A nanobody against a FixG Ig-like domain

The surface covered by the nanobody was a short, proline-containing loop and the neighbouring strands of the FixG Ig-like domain-containing protein from Pyxidicoccus parkwaysis. All structures and binding effects described here were computed and would need confirmation by experiment.

Target sequence: MRNQFELHLVNKNPSEMTLTIRVDSPVPAQVVVPQAEVKLASLESFRVPLFITVQRERVTAPFVFTVEVKDSASGEVKKMEARFLGPTGR

Starting nanobody (VHH, 118 residues): QVQLQESGGGLVQAGGSLRLSCAASGTDFSIASFGWYRQAPGKERELVAGISSSGIIEYADSVKSRFTISRDNAKNTVYLQMNSLKPEDTAVYYCAAYDNSPPLYLYWGQGTQVTVSS

Computed backbone of the complex, before any changes:
Amino acid sequence: MRNQFELHLVNKNPSEMTLTIRVDSPVPAQVVVPQAEVKLASLESFRVPLFITVQRERVTAPFVFTVEVKDSASGEVKKMEARFLGPTGR
Amino acid sequence: QVQLQESGGGLVQAGGSLRLSCAASGTDFSIASFGWYRQAPGKERELVAGISSSGIIEYADSVKSRFTISRDNAKNTVYLQMNSLKPEDTAVYYCAAYDNSPPLYLYWGQGTQVTVSS
Repeated sequence: MRNQFELHLVNKNPSEMTLTIRVDSPVPAQVVVPQAEVKLASLESFRVPLFITVQRERVTAPFVFTVEVKDSASGEVKKMEARFLGPTGR
Repeated sequence: QVQLQESGGGLVQAGGSLRLSCAASGTDFSIASFGWYRQAPGKERELVAGISSSGIIEYADSVKSRFTISRDNAKNTVYLQMNSLKPEDTAVYYCAAYDNSPPLYLYWGQGTQVTVSS
């Protein structure tokens, strides 16, 4: 069972940022982030795909997970919650 | 090397309570996620409760409101409080640990037996 998500990253700072992406889930999931480290010039934006896979027999209901985006220079971490959709209608 | 040690299992009457503990070592507890699983005779191992490193919790429908998962980062320990136990809760309970860095690897404890008599 795989869900795809998209992060929209925008650098509003006057200098370059390096951002790293991590997923934190209460259900074991295979996580693929094709570009887990993103360098953004000032005012640059980028859309990063995420692919989350859970074995079908282990997914009985939707669940919430967290995407963490860390600024390497400041150490600041922003957390976003997302919902993995279970086997409803598929 | 990751090591998980479960404790707190035993024999209990229906309606009773048990608290399982899982002491973890060899992993960065601050980024690790944990889960309790159970396997009854002749059945597949199933997720009972999971807790992420950020504190997001999921329960199996069959245990909601009766079981509570928690973590104590100071003691590197994960707990499962089991209340209102039923005979169908009888199983070997396993602690599992992972982080979601690819590739996904789950580390397992040895398991602790929980037996609920009617």

Numbering ran sequentially along each chain, without an antibody scheme. In the starting model, binder serines in CDR1 and CDR2 hydrogen-bonded to target Asp24, while CDR3 lay along the target loop from Ser25 to Ala29. Each trial applied its swaps to the running best, initially the starting nanobody.

In trial 1, the S33T+L106A interaction was predicted to lose much strength against the running best. Binder Ser33 had hydrogen-bonded to target Asp24 and the Ser25 backbone, and binder Leu106 had rested on target Pro28. The variant could not be placed reliably, so crowding by the added methyl and lost hydrophobic contact both remained possible causes.

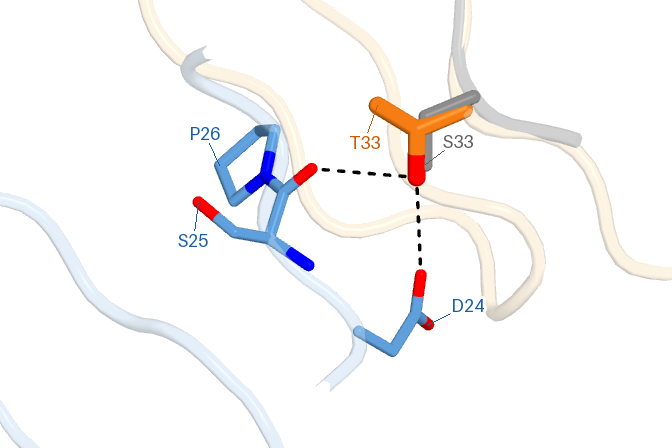
S33T beside target Asp24, Ser25 and Pro26, with the old side chain gray, the new one orange and target residues blue. Each close-up shows one of several predicted models, with close polar atoms joined by dashes; a bond that most other predictions lack is treated as absent in the text.

Relative to the running best, I31M+Y98A in trial 2 weakened the modelled association. Binder Ile31 had lain against target Arg22, while binder Tyr98 had covered target Val27 and Pro28 and hydrogen-bonded to the loop backbone. Removing the ring plausibly left that loop uncovered, although no dependable complex emerged and methionine may have contributed.

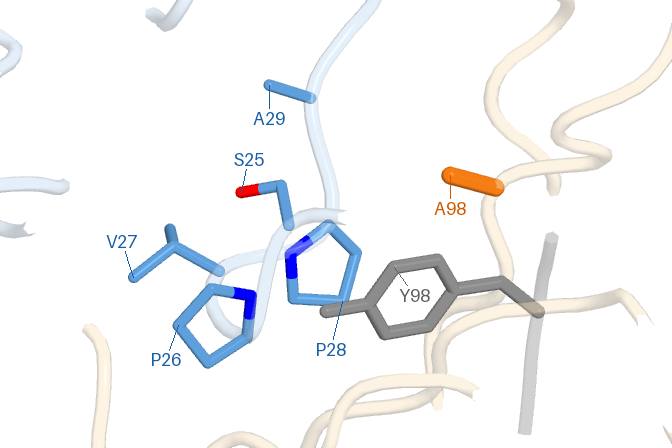
Y98A beside the target loop from Ser25 to Ala29.

In trial 3, S33Y+S54K was predicted to reduce affinity greatly compared with the running best. Both binder serines had hydrogen-bonded to target Asp24. Lysine can pair with aspartate, but two long side chains may have overfilled the space around it; their actual contacts were unresolved.

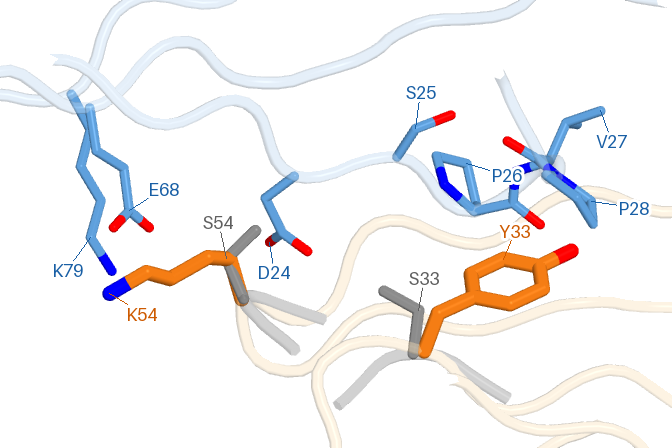
S33Y+S54K laid onto the earlier design's pose, near target Asp24 to Pro28, Glu68 and Lys79.

Following S52L+L104E in trial 4, the complex showed severely impaired computed binding. Binder Ser52 had bonded to target Asp24 and fitted against Ser25 and Pro26, while binder Leu104 had covered target Pro28 to Gln30. No trustworthy arrangement was found. Losing a hydroxyl or placing a charge on a largely nonpolar patch could each have been costly.

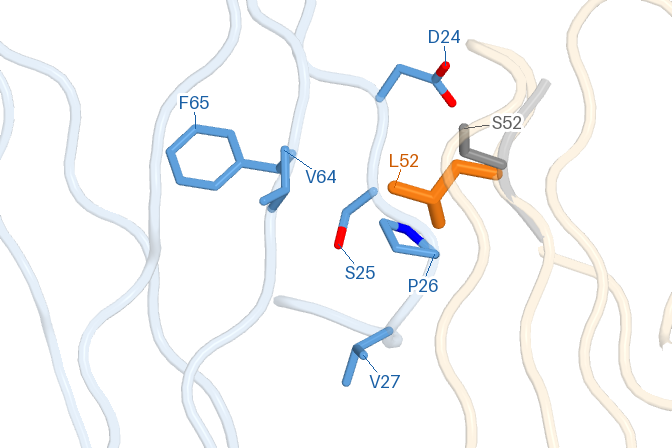
S52L laid onto the earlier design's pose, near target Asp24 to Val27, Val64 and Phe65.

In trial 5, the modelled I56L+Y98Q interaction lost much strength against the running best. Binder Ile56 had contacted target Pro26 and Val64, and leucine preserved its hydrophobic character. Replacing binder Tyr98 with flexible, polar glutamine was the larger chemical change, but the variant's uncertain placement left the cause open.

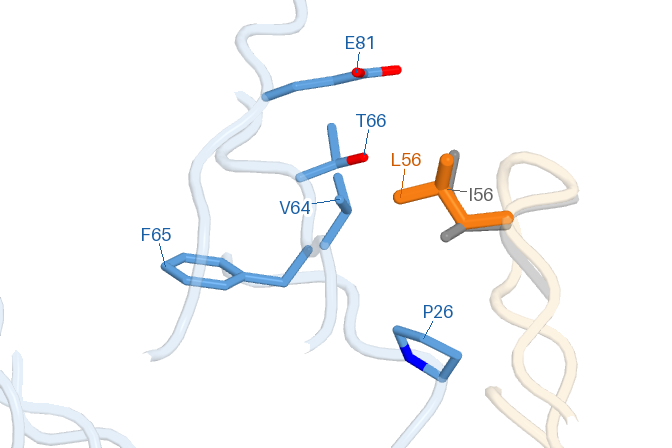
I56L with target Pro26, Val64, Phe65, Thr66 and Glu81.

Relative to the running best, G50Y+I57V in trial 6 greatly weakened the predicted association. Binder Gly50 and Ile57 had only grazed target Pro26, so lost contacts explained little, and new ones could not be assigned. A ring in place of glycine may have obstructed the target loop or distorted CDR2.

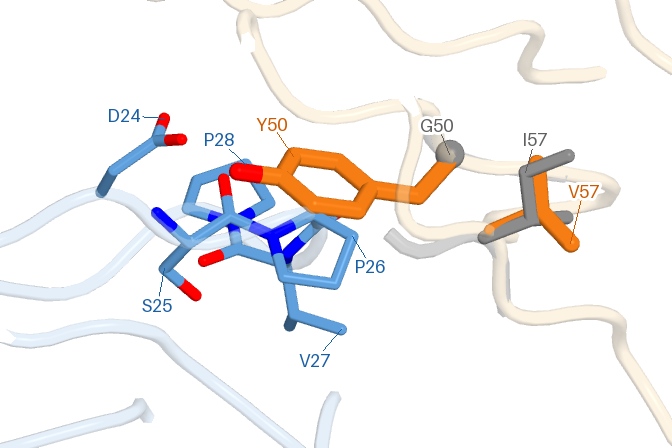
G50Y+I57V laid onto the earlier design's pose, beside target Asp24 to Pro28.

In trial 7, S52T+Y98F was predicted to reduce affinity sharply compared with the running best. Threonine added a methyl where binder Ser52 had nestled against target Asp24, Ser25 and Pro26, and phenylalanine kept the ring of binder Tyr98 without its hydroxyl. Both swaps were conservative, yet the variant had no well-defined position, and this trial alone could not separate them.

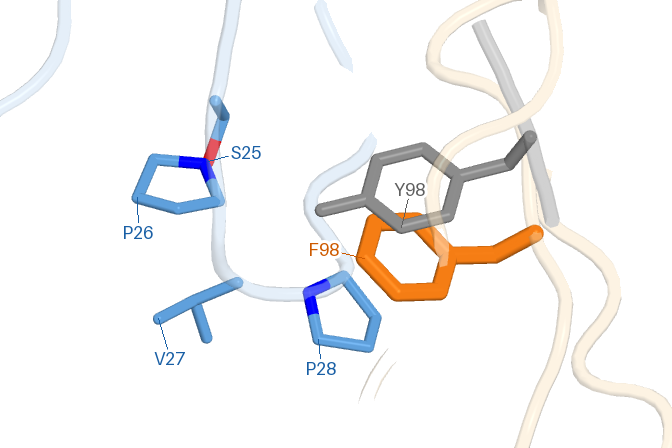
Y98F beside target Ser25, Pro26, Val27 and Pro28.

Following S54Q+Y98P in trial 8, modelled binding was heavily impaired. Binder Ser54 had held target Asp24 through both backbone and side chain, a short-range arrangement that glutamine might not reproduce. Proline removed the ring at binder position 98 and may have bent CDR3. The model was too uncertain to test either explanation.

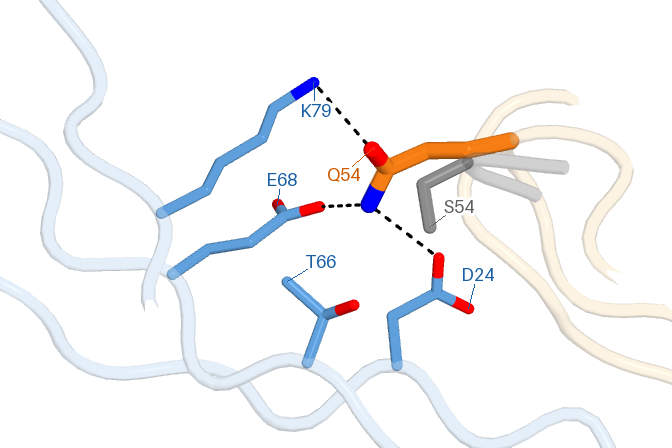
S54Q with target Asp24, Thr66, Glu68 and Lys79.

In trial 9, the S53T+I56L interaction kept about the predicted strength of the running best. Binder Thr53 retained the hydrogen bonds to target Asp24 but lost the one to Arg22, while binder Leu56 added target Phe65 to its contacts with Pro26 and Val64. The pair was not carried forward, but tolerance of leucine here suggested that Y98Q had been the main liability in trial 5.

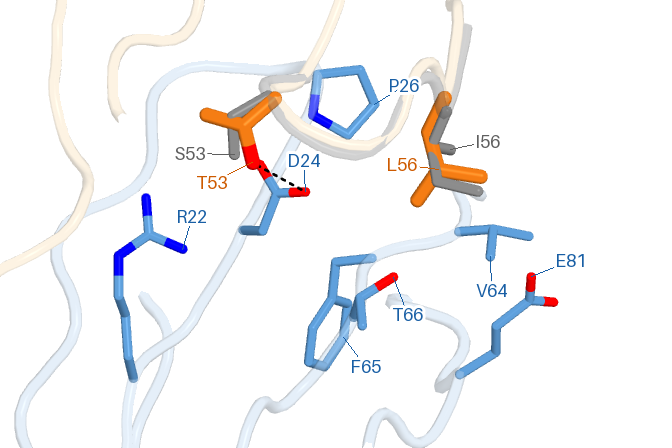
S53T+I56L with target residues including Arg22, Asp24, Pro26, Val64 and Phe65.

Relative to the running best, E58D+Y98R in trial 10 greatly weakened the computed association. Binder Glu58 had lain against target Pro26, Val27 and Phe63 and hydrogen-bonded to the Val64 backbone. Aspartate may have fallen short, and arginine may have suited the nonpolar target Val27 and Pro28 poorly, though neither could be located with confidence.

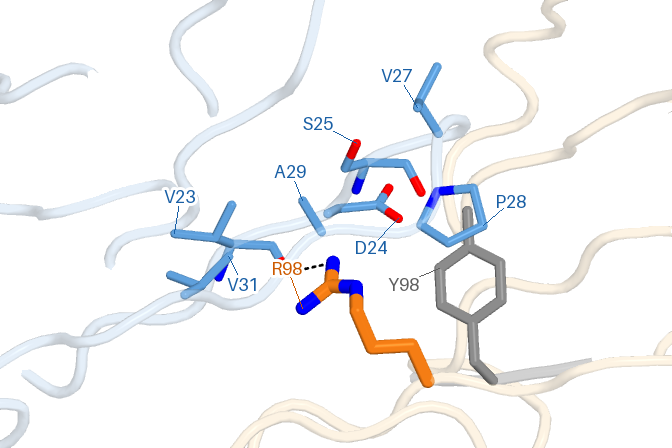
Y98R with target residues including Asp24, Ser25, Val27 and Pro28.

In trial 11, Y98R+L106F was expected to reduce affinity greatly compared with the running best. Binder Tyr98 and Leu106 had both leaned on target Pro28, and their replacements gave no settled complex. A second large loss with arginine was consistent with charge being unwelcome there, although each instance involved another swap.

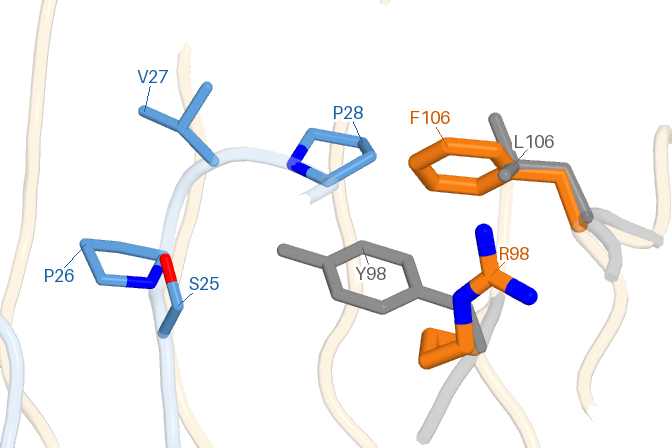
Y98R+L106F laid onto the earlier design's pose, beside target Ser25 to Pro28.

Following G50I+I51M in trial 12, predicted binding was severely impaired. Both original binder residues had made only glancing contact with target Pro26, and the new interface was unresolved. As in trial 6, a bulky residue had replaced binder Gly50, suggesting that the space left by glycine mattered.

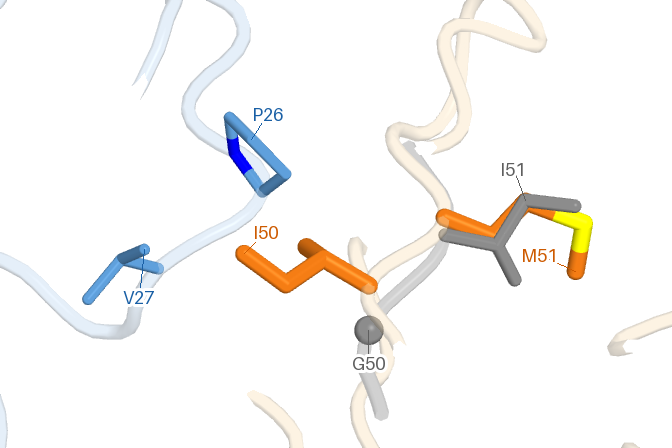
G50I+I51M beside target Pro26 and Val27.

In trial 13, the computed N100T+L104D interaction lost strength against the running best. Binder Asn100 had bridged the backbones of target Ser25 and Ala29 and touched Val31. Threonine may have been too short for that bridge, while aspartate put a charge where binder Leu104 had covered target Pro28. No reliable geometry distinguished these possibilities.

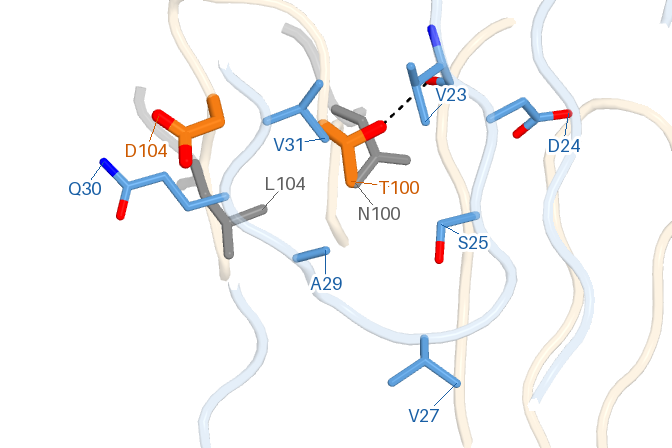
N100T+L104D with target residues including Ser25, Ala29, Gln30 and Val31.

Relative to the running best, S53P+L104W in trial 14 left the predicted association about the same. Binder Pro53 touched target Asp24 but gave up the hydrogen bonds to it and Arg22. Binder Trp104 lay against target Gln30 and Val32 and, like binder Asn100, gained a bond to the target Val31 backbone, while binder Ser33 and Tyr98 lost some hydrogen bonding. Gains may have offset losses, and neither swap was kept.

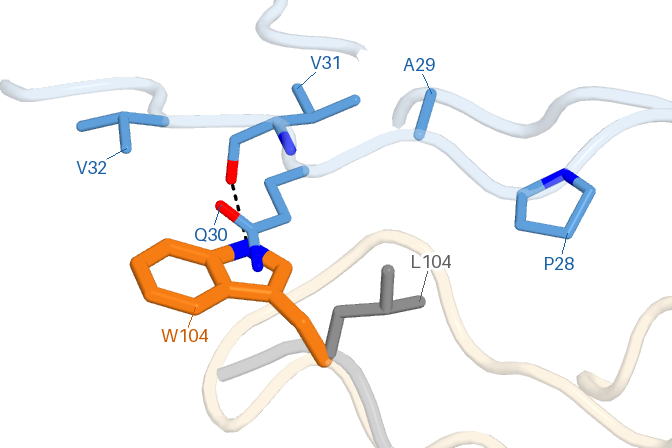
L104W beside target Pro28 to Val32.

In trial 15, I57T+Y98F was predicted to enhance affinity compared with the running best, and the variant took its place. Binder Phe98 lost tyrosine's hydrogen bonds but covered target Pro26, Val27 and Pro28, a nonpolar stretch that plausibly suited a plain ring. Binder Thr57 still only brushed target Pro26, and binder Ile56 gained contact with target Glu81. Neither swap could be credited alone, but the result pointed to S52T as the likelier problem in trial 7.

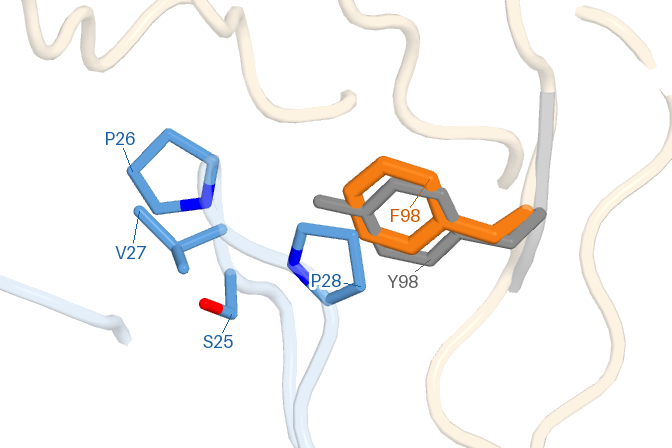
Y98F with the target loop residues Ser25 to Pro28.

Following T57D+L106Y in trial 16, the complex showed impaired modelled binding against the new running best. Binder Asp57 remained at the fringe of target Pro26, and binder Tyr106 met target Pro28 as leucine had. The contacts did not explain the loss, and both swaps were dropped.

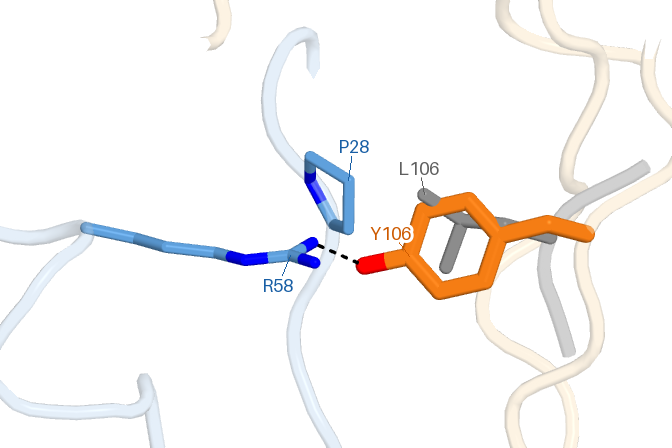
L106Y with target Pro28 and Arg58.

In trial 17, the S33N+P102A interaction gained predicted strength over the running best, and both swaps were carried forward. Binder Asn33 lost serine's hydrogen bonds and only skimmed target Asp24 and Ser25. Binder Ala102 settled against target Gln30, whereas proline had scarcely reached Val31. Nearby, binder Asn100 gained contact with target Asp24 and a hydrogen bond to Ser25, binder Ser54 met target Thr66, and the binder Ser53 backbone lost its bond to target Asp24. Removing proline may have let CDR3 fit more closely, but that swap was not isolated.

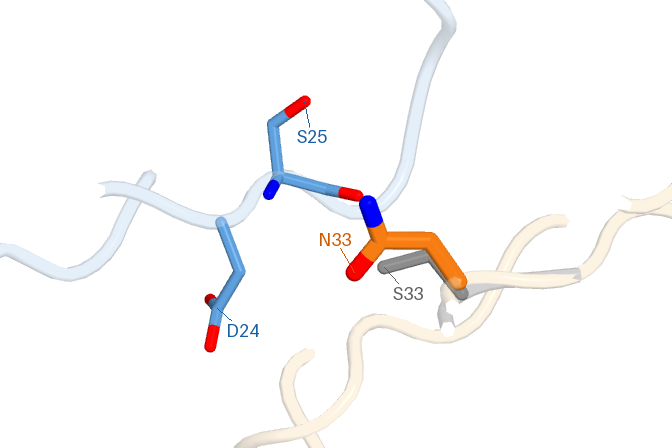
S33N beside target Asp24 and Ser25.

Relative to the running best, T57V+A102D in trial 18 weakened the predicted association and was discarded. Binder Val57 stayed marginal to target Pro26. Binder Asp102 hydrogen-bonded to target Gln30 and reached Val32, but the binder Leu104 backbone lost its own bond to that glutamine. The new bond may have displaced a more useful one, or the loss of threonine may have mattered.

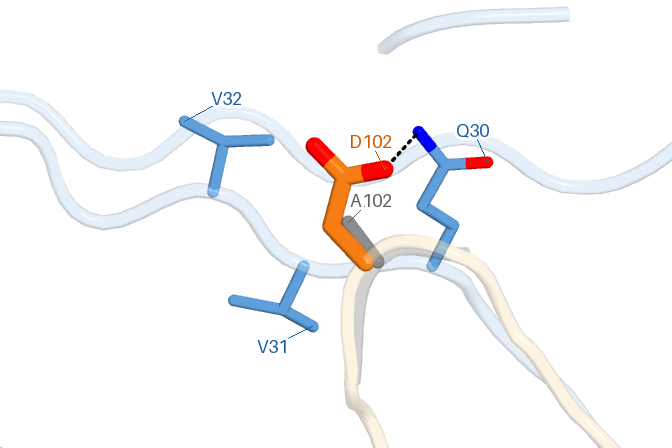
A102D beside target Gln30, Val31 and Val32.

The best design overall came from trial 17 and carried S33N+I57T+Y98F+P102A. It was predicted to bind far better than the starting nanobody, with moderate confidence in its modelled interface.

Final sequence: QVQLQESGGGLVQAGGSLRLSCAASGTDFSIANFGWYRQAPGKERELVAGISSSGITEYADSVKSRFTISRDNAKNTVYLQMNSLKPEDTAVYYCAAFDNSAPLYLYWGQGTQVTVSS

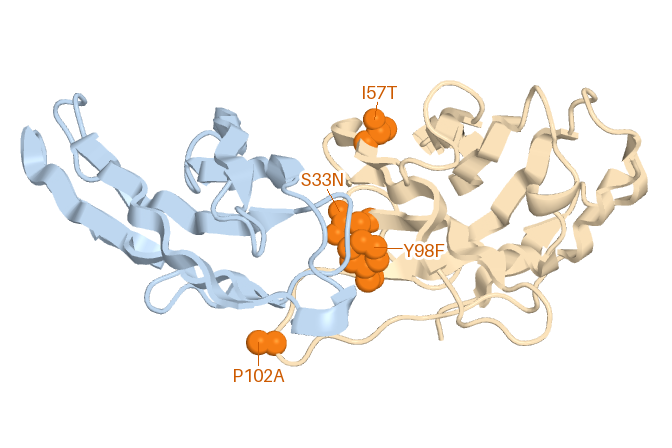
The whole final complex, with the target pale blue, the binder pale orange and side chains that differ from the start as orange spheres.

The predictions favored a binder that surrounded target Asp24 with small hydrogen-bond donors, chiefly Ser52 and Ser54 of CDR2. Binder Ser53 also reached target Arg22, although variants with threonine or proline there held level. Over target Pro26, Val27 and Pro28, they favored mostly nonpolar cover from binder Phe98, Ile56, Leu104, Leu106 and framework Leu47, supported by the long side chain of Glu58. In CDR3, the amide of binder Asn100 bridged the target loop backbone, and small, neutral Ala102 met target Gln30. Binder Asn33 and Thr57 accompanied the gains while making little direct contact.

The predictions disfavored variants with larger residues at binder positions 50, 52 or 54, a nonaromatic residue at 98, or an acidic residue at 57, 102 or 104, as well as every variant that replaced Leu106. Because swaps always came in pairs, these preferences were inferences. Both predicted gains gave up some hydrogen bonds, suggesting that a close fit to the target loop mattered more than preserving every polar contact.